The binder covered a largely helical surface of immunity protein 30 of a Streptomyces polymorphic toxin system, where aromatic and aliphatic side chains lay among many acidic ones. Every structure and binding outcome described here came from computational prediction, not measurement.

Target sequence: MKGRDEVTEAADGAEREQAGPTASALVRDLIRECFPAQREVILALEEDEREYADSVNRPAAEVGAYTLISEVFVDEVLKPLLDSVPLDEELANRCAYFLERLLELGSHSPFIKEMTSIRVTDQLLGYPENWEKLRPHAGELLQREVRERRVHYTGPFPV

Starting minibinder, 72 residues in three helices: DLEEELKELFELLKNSTDPDEAFYIASMIIKVFHKLYPGLNPSFIQKLREVLAEYIYKNVKKKRKKAKKKKK

A model of the two together, with the target as the first chain:
């Protein structure tokens, strides 16, 4: 069966495009473009990564895409937006733009596609009240993704 | 055998200290689990994905914090 090294290599391969930037670098750069106010959150995560790497005598690695989407986007941007009253429409538009761009990246990366599904579209935007806050701003890819995931997520279906 | 593959994947997930690696392993677990039980309700599979995502977030972060404490 597959050993740890084979699974680790497959995960690295799924993240790494041929000669291009890593999935983590692409996600980090997109977050920086769309949410410049999150600079300190990203810096804190980079420091945490360095501290961990030092504690296990390894070179520091990039902050991973899963951590960036979960701790920077979801926890610090999307969830506060969805809870805000009144809704910050400009931030909602930037979130929808970010997600459209993230789904474009996912068309070339099953890893990014699955991660976006699990962390964002299934859990948060699968709820109609949350989706309706973003829907006026959503591009074609995001609308299709939420529609497809809501079929699987929002309740029992006739099978 | 899919059952043996699933067992091995859970062991790899338990030992992972990298969130991206753990997430990839969890995705594989869901695919193997879905093959083993193809008649299960899709909502249950999606709930299992949520549970595994939460496990990854909490468990991997916990292991990384323990490693930093041992160094100090």
């Amino acid at each position: 069966m597959k050993g740890r090294d084979e699974v680790t290599e497959a995960a690295d391969g799924a993240e790494r495009e041929q000669a291009g930037p890593t999935a983590s670098a692409l996600v980090r750069d997109l977050i920086r473009e769309c949410f410049p106010a999150q600079r300190e959150v990203i810096l804190a995560l980079e420091e945490d990564e360095r501290e961990y790497a030092d504690s296990v005598n390894r070179p520091a690695a990039e902050v991973g895409a899963y951590t960036l989407i979960s701790e920077v986007f979801v926890d610090e941007v999307l969830k506060p937006l969805l809870d805000s009253v009144p809704l910050d429409e400009e931030l909602a538009n930037r979130c929808a733009y970010f997600l459209e761009r993230l789904l474009e990246l996912g068309s070339h990366s099953p890893f990014i596609k699955e991660m976006t599904s699990i962390r964002v579209t299934d859990q948060l935007l699968g709820y109609p009240e949350n989706w309706e806050k973003l829907r006026p701003h959503a591009g074609e890819l995001l609308q299709r993704e939420v529609r497809e995931r809501r079929v699987h997520y929002t309740g029992p279906f006739p099978v | 055998d899919l059952e043996e593959e699933l067992k091995e994947l859970f062991e790899l997930l338990k030992n992972s200290t990298d969130p991206d690696e753990a997430f990839y392993i969890a995705s594989m677990i869901i695919k193997v689990f879905h093959k083993l039980y193809p008649g299960l309700n899709p909502s249950f599979i999606q709930k299992l994905r949520e549970v595994l995502a939460e496990y990854i977030y909490k468990n991997v972060k916990k292991k990384r914090k323990k490693a930093k404490k041992k160094k100090k």

## Step 1

Pro19Val/Asp20Ser/Tyr24Ser was evaluated and predicted to bind more weakly than the starting design, which remained the current lead. In helix 2, Asp20 had hydrogen-bonded to the backbone of target Ala65 and Tyr66, Tyr24 had covered target Val7, Ala10 and Ala11, and Pro19 had grazed target Tyr66. Serines were probably too small to substitute, although the variant could not be placed reliably.

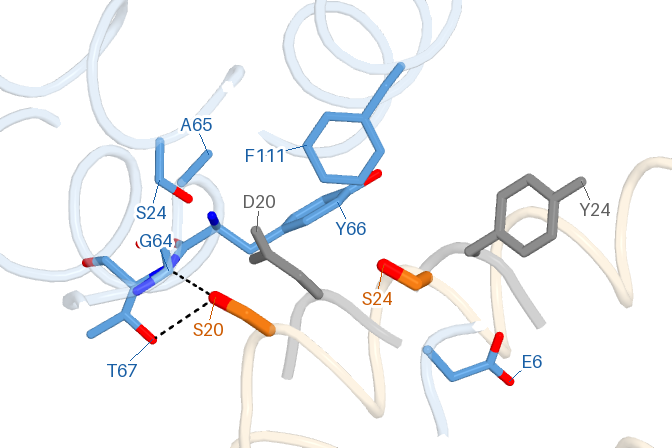
Asp20Ser/Tyr24Ser near target Ala65, Tyr66 and Phe111, with old side chains gray, new ones orange and target residues blue. In every panel, a dashed line is a polar contact in that particular model; the text goes by what most predictions agree on, which may be fewer bonds.

## Step 2

With Ser43Met/Arg64Phe/Lys71His introduced, predicted binding weakened sharply. In helix 3, Ser43 had been marginal, whereas Arg64 and Lys71 had formed salt bridges with target Glu49 and Asp54. No dependable pose emerged, plausibly because this acidic patch lost both positive partners.

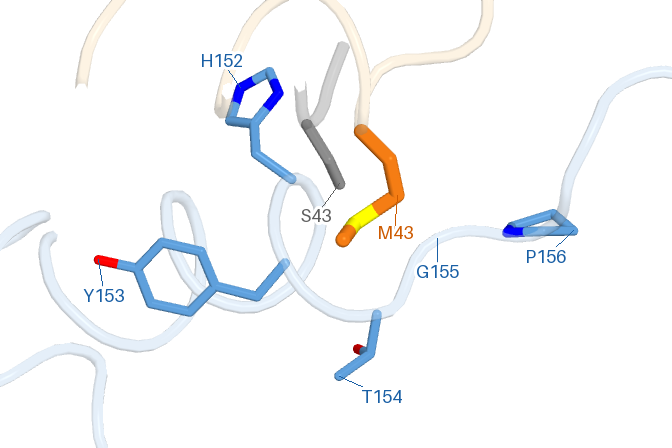
Ser43Met near target His152, Tyr153 and Gly155.

## Step 3

For Glu21Ser/Gln46Val/Arg64Asp, computed affinity declined steeply. Glu21 had hydrogen-bonded to target Thr8, and Gln46 had rested against target His152 and Tyr153. The new placement was uncertain, but Asp64 may have repelled target Glu49, which arginine had attracted.

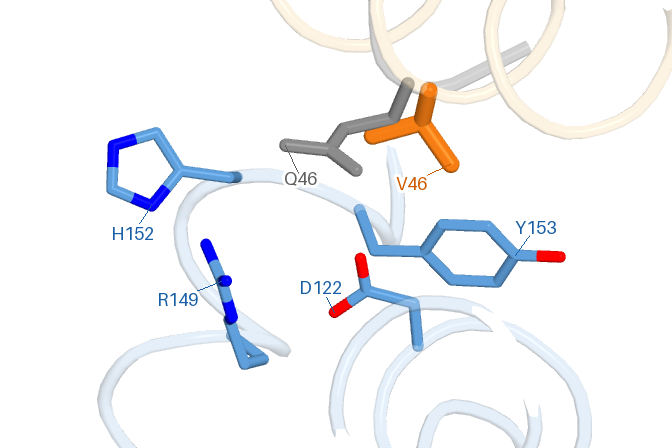
Gln46Val, laid onto the earlier design's pose, near target His152 and Tyr153.

## Step 4

Once Tyr24Leu/Gln46Asn/Glu50Tyr was made, binding was expected to increase, and this variant became the current lead. Leu24 met target Ala10 and Phe111, Asn46 exchanged packing for hydrogen bonds to target Asp122 and Arg149, and Tyr50 reached target Ile118 as well as Gln123. Together these may have outweighed a lost backbone hydrogen bond from binder Ala53 to target Tyr66.

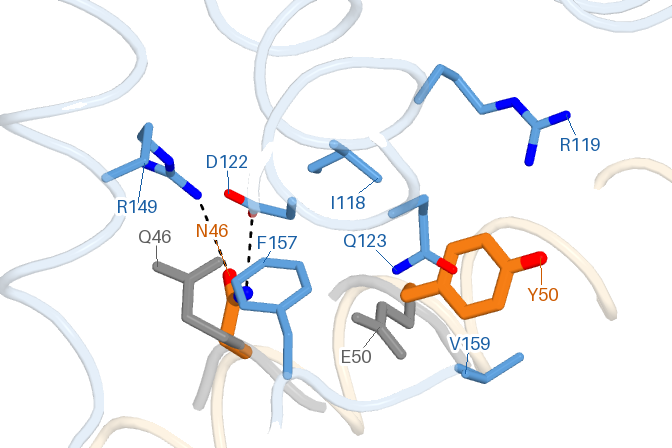
Gln46Asn/Glu50Tyr near target Ile118, Asp122, Gln123 and Arg149.

## Step 5

When Asp20Pro/Leu24Tyr was applied, modelled binding weakened greatly, leaving no credible pose. Unlike Asp20, proline had no side-chain group to hydrogen-bond with the backbone of target Ala65 and Tyr66. That seemed the likelier cause, since the starting design had accommodated Tyr24.

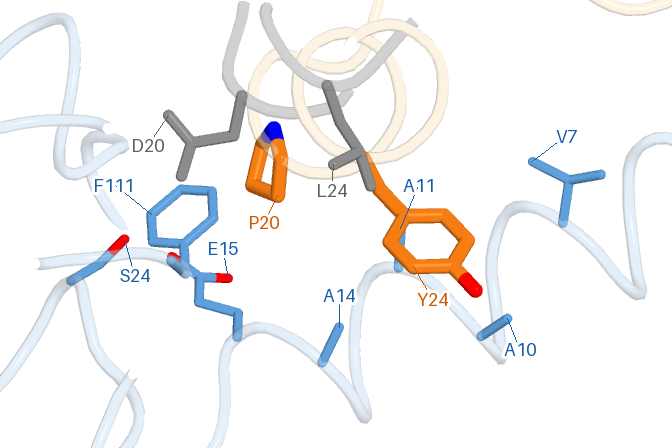
Asp20Pro/Leu24Tyr near target Ala10, Glu15 and Phe111.

## Step 6

Ser27Asn/Ala53Ser/Lys68Ile was evaluated and predicted to bind more strongly, making it the current lead. Asn27 preserved a hydrogen bond to target Glu114, and Ser53 settled against target Tyr66, which alanine had only brushed. Ile68 gave up salt bridges to target Asp48 and Glu51 but still lay against target Glu51 and Tyr52, suggesting that nonpolar packing sufficed there. Binder Lys31 also replaced Arg49 as the salt-bridge partner of target Glu114.

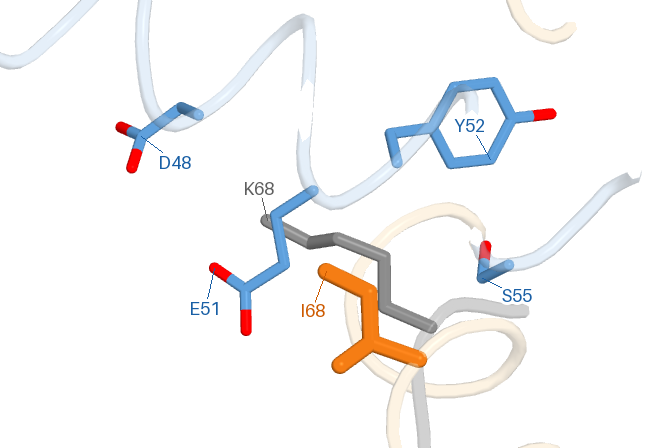
Lys68Ile near target Asp48, Glu51 and Tyr52.

## Step 7

With Ser43Thr/Tyr57Trp/Ala67Gly introduced, predicted binding became far weaker. Position 43 lost its hydrogen bond to the backbone of target His152, position 57 lost those to target Thr67 and Glu71, and position 67 released target Tyr52. The binder shifted, perhaps to fit the larger ring, and its Phe23 left target Phe111 and Met115.

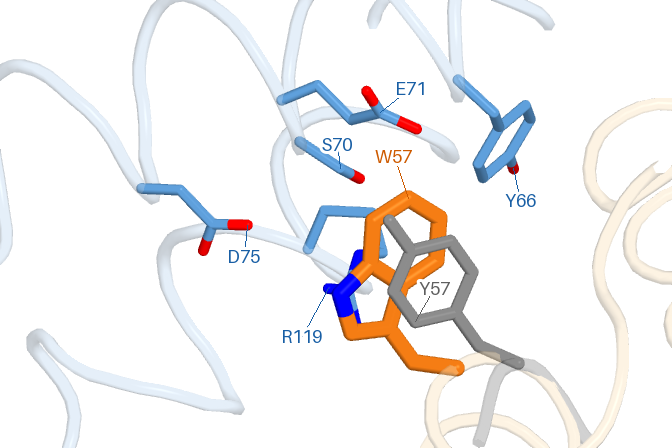
Tyr57Trp, with the old binder laid onto the new pose, near target Ser70, Glu71 and Arg119.

## Step 8

For Pro19Arg/Tyr57Glu/Lys61Leu, computed affinity fell sharply. Arg19 and Glu57 formed salt bridges with target Glu71 and Arg119, respectively. These apparently could not replace the aromatic packing of Tyr57 and the bridge from Lys61 to target Glu71. The pose moved, again separating binder Phe23 from target Phe111 and Met115.

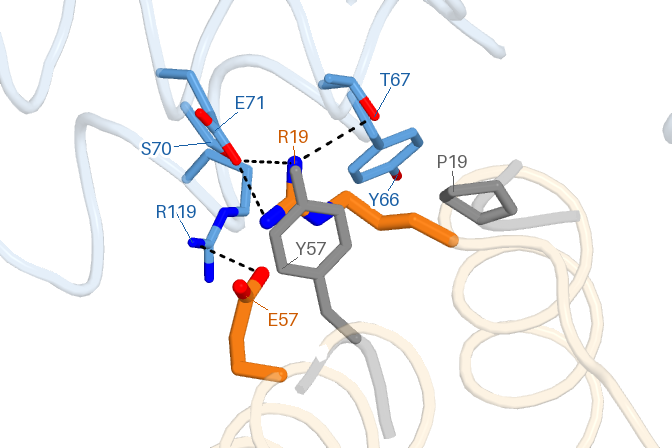
Pro19Arg/Tyr57Glu near target Tyr66, Glu71 and Arg119.

## Step 9

Once Arg64Lys/Ala67Tyr was made, binding was expected to drop far below that of the current lead. Lys64 retained arginine's contacts with target Glu49 and Tyr52, and Tyr67 added target Val56, so local contacts did not explain the result. A shift that pulled binder Asp20 and Phe23 off target Phe111 may have contributed.

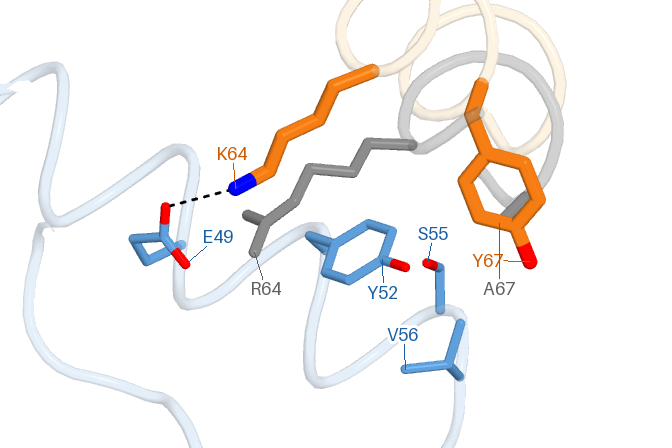
Arg64Lys/Ala67Tyr near target Glu49, Tyr52 and Val56.

## Step 10

When Asn15Glu/Leu24Tyr was applied, modelled binding strengthened, and both changes were carried forward. In helix 1, where Asn15 had made no stable contact, binder Glu15 formed a salt bridge and a backbone hydrogen bond with target Arg4. Position 24 moved from target Phe111 to Ala10 and Ala11, and in the shifted pose binder Arg49 regained target Glu114. The new charge pair plausibly helped, although neither change was tested alone.

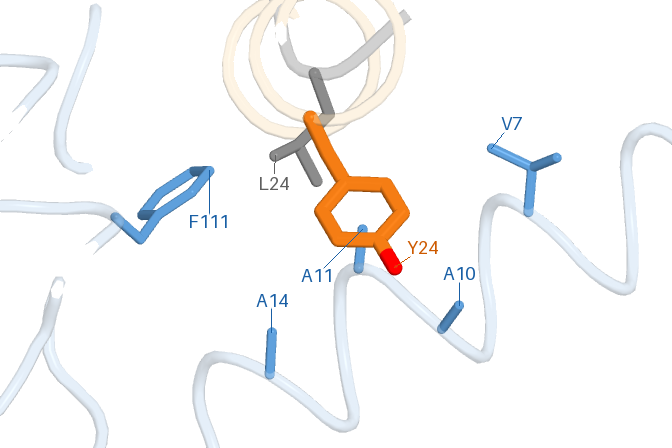
Leu24Tyr near target Ala10, Ala11 and Phe111.

## Step 11

Asn41Ser/Glu54Ser was evaluated and predicted to bind far more weakly than the current lead. Loop position 41 had no lasting target contact before or after. In helix 3, Glu54 had formed a salt bridge with target Arg119 and a hydrogen bond with target Gln123. The short, neutral serine made neither, which probably explained the decline.

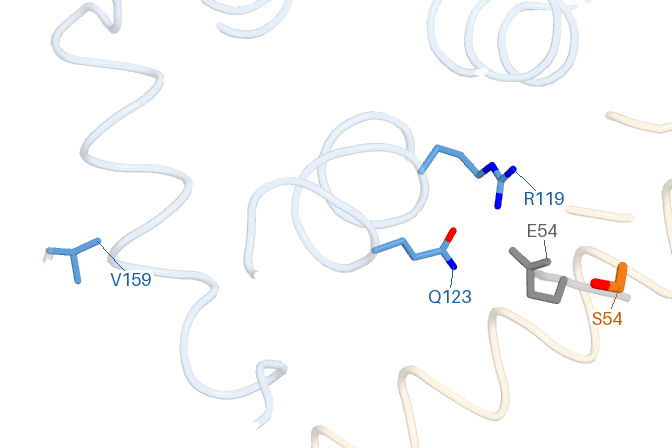
Glu54Ser near target Arg119 and Gln123.

## Step 12

With Glu11Lys/Arg49Lys introduced, predicted binding weakened greatly. Neither residue at position 11 engaged the target steadily. Lys49 lost the bridge to target Glu114 and only grazed target Ile118, suggesting that arginine's reach and broad guanidinium group mattered beyond charge alone.

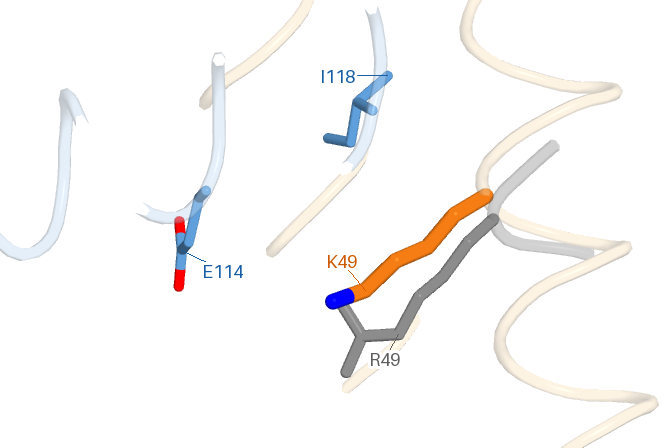
Arg49Lys near target Glu114 and Ile118.

## Step 13

For Asp1Gly/Arg49Lys/Tyr57Leu, computed affinity declined steeply. Position 1 stayed off the interface, while Lys49 again missed target Glu114 and sat near the like charge of target Arg149. Leu57 kept only target Ser70, losing tyrosine's contacts with target Tyr66, Asp75 and Arg119, presumably for lack of a ring and hydroxyl.

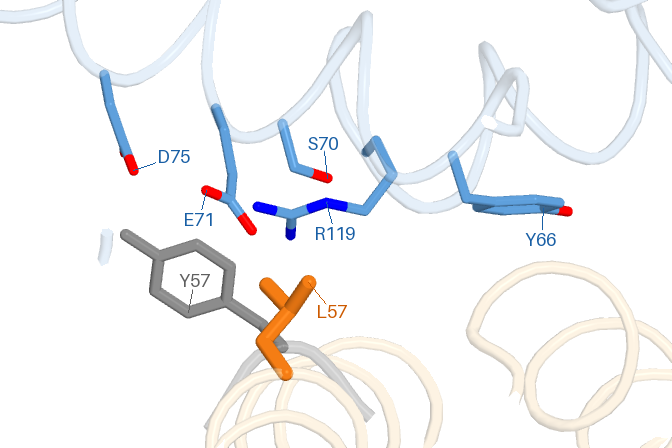
Tyr57Leu near target Tyr66, Ser70, Asp75 and Arg119.

## Step 14

Once Pro19Met/Arg64Lys was made, binding was expected to decrease greatly. Met19 touched target Tyr66 as proline had, and Lys64 kept the bridge to target Glu49 but left target Tyr52. Binder Thr17 also lost its hydrogen bond to that tyrosine, and binder Asp18 approached target Glu49, possibly adding repulsion.

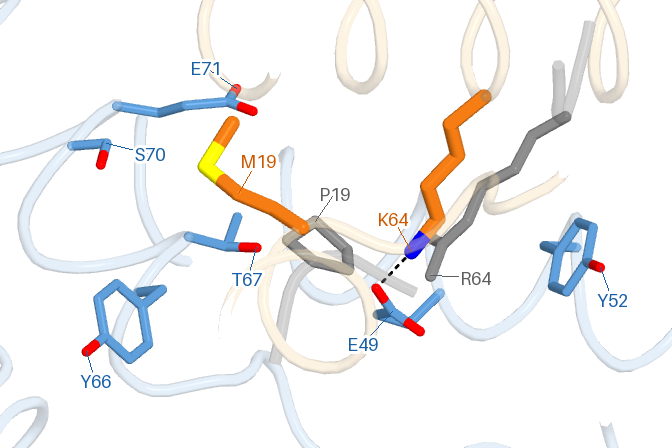
Pro19Met/Arg64Lys near target Glu49, Tyr52 and Tyr66.

## Step 15

When Pro19Tyr/Asp20Pro/Ala26Tyr was applied, modelled binding weakened. Tyr19 stayed against target Tyr66, and Tyr26 added packing with target Ile118 and a hydrogen bond to target Asp122. In the shifted pose, Pro20 touched target Glu15 and Phe111 but lacked aspartate's hydrogen bonds, a loss that probably exceeded those gains.

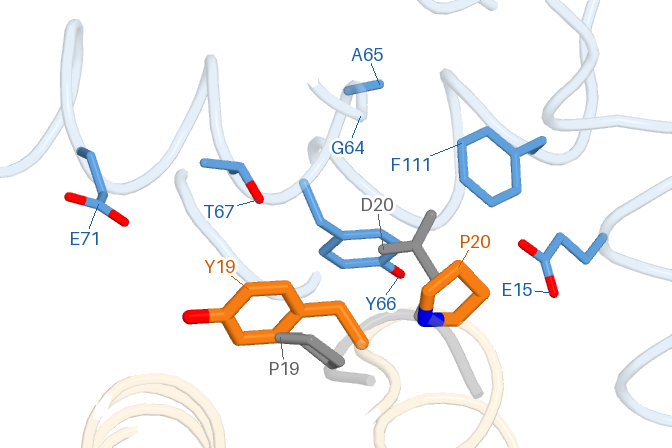
Pro19Tyr/Asp20Pro near target Ala65, Tyr66 and Phe111.

## Step 16

Glu15Met/Pro19Trp was evaluated and predicted to bind far more weakly than the current lead. Neutral Met15 lost both bonds to target Arg4, and Trp19 engaged target Thr67 instead of Tyr66. Lost charge pairing and added bulk may both have contributed.

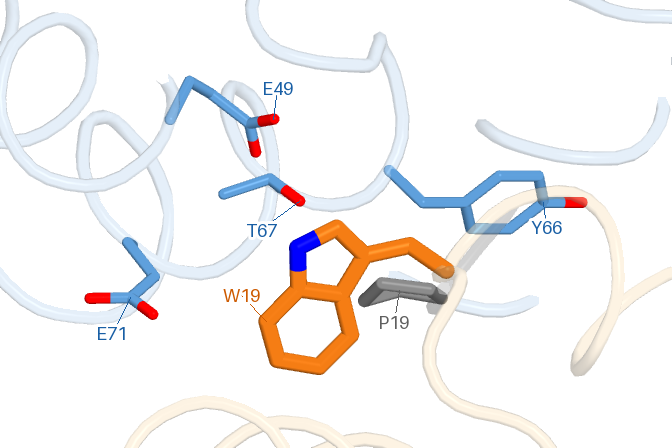
Pro19Trp near target Tyr66 and Thr67.

## What the predictions favored

The best design came from step 10 and was predicted to bind far more strongly than the start, with a confidently modelled interface. It carried Asn15Glu/Ser27Asn/Gln46Asn/Glu50Tyr/Ala53Ser/Lys68Ile.

Final sequence: DLEEELKELFELLKESTDPDEAFYIANMIIKVFHKLYPGLNPSFINKLRYVLSEYIYKNVKKKRKKAIKKKK

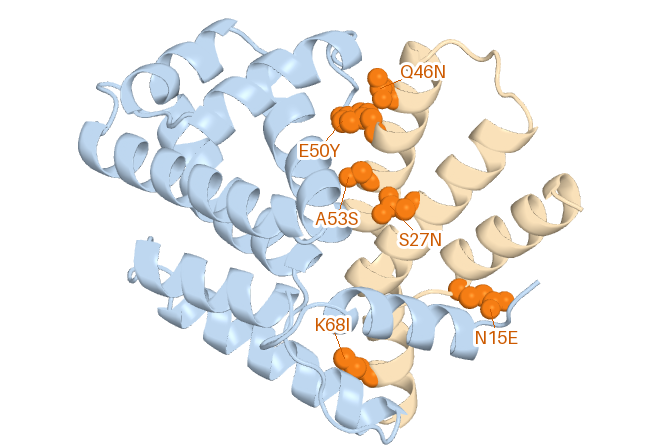
The final complex, with the target pale blue, the binder pale orange and side chains differing from the start as orange spheres.

The predictions favored a hydrophobic center, with binder Phe23 against target Tyr66, Phe111, Met115 and Ile118. Beside it, they favored Asp20 for hydrogen bonds to the target backbone, and Tyr57 for ring packing and a hydrogen bond to target Asp75. Around this center, they favored complementary charges: acidic binder residues 15 and 54 facing target Arg4 and Arg119, arginines at 49 and 64 facing target Glu114 and Glu49, and lysine at 61 facing target Glu71. Small polar residues at 46 and 53, tyrosine at 50 and isoleucine at 68 accompanied gains, as did both leucine and tyrosine at 24.

Because changes came in groups, these preferences remained inferences. The predictions disfavored variants that replaced Asp20 or Tyr57, enlarged Pro19, or exchanged Arg49 or Arg64 even for lysine. New local contacts repeatedly failed to improve predicted binding when binder Phe23 left target Phe111.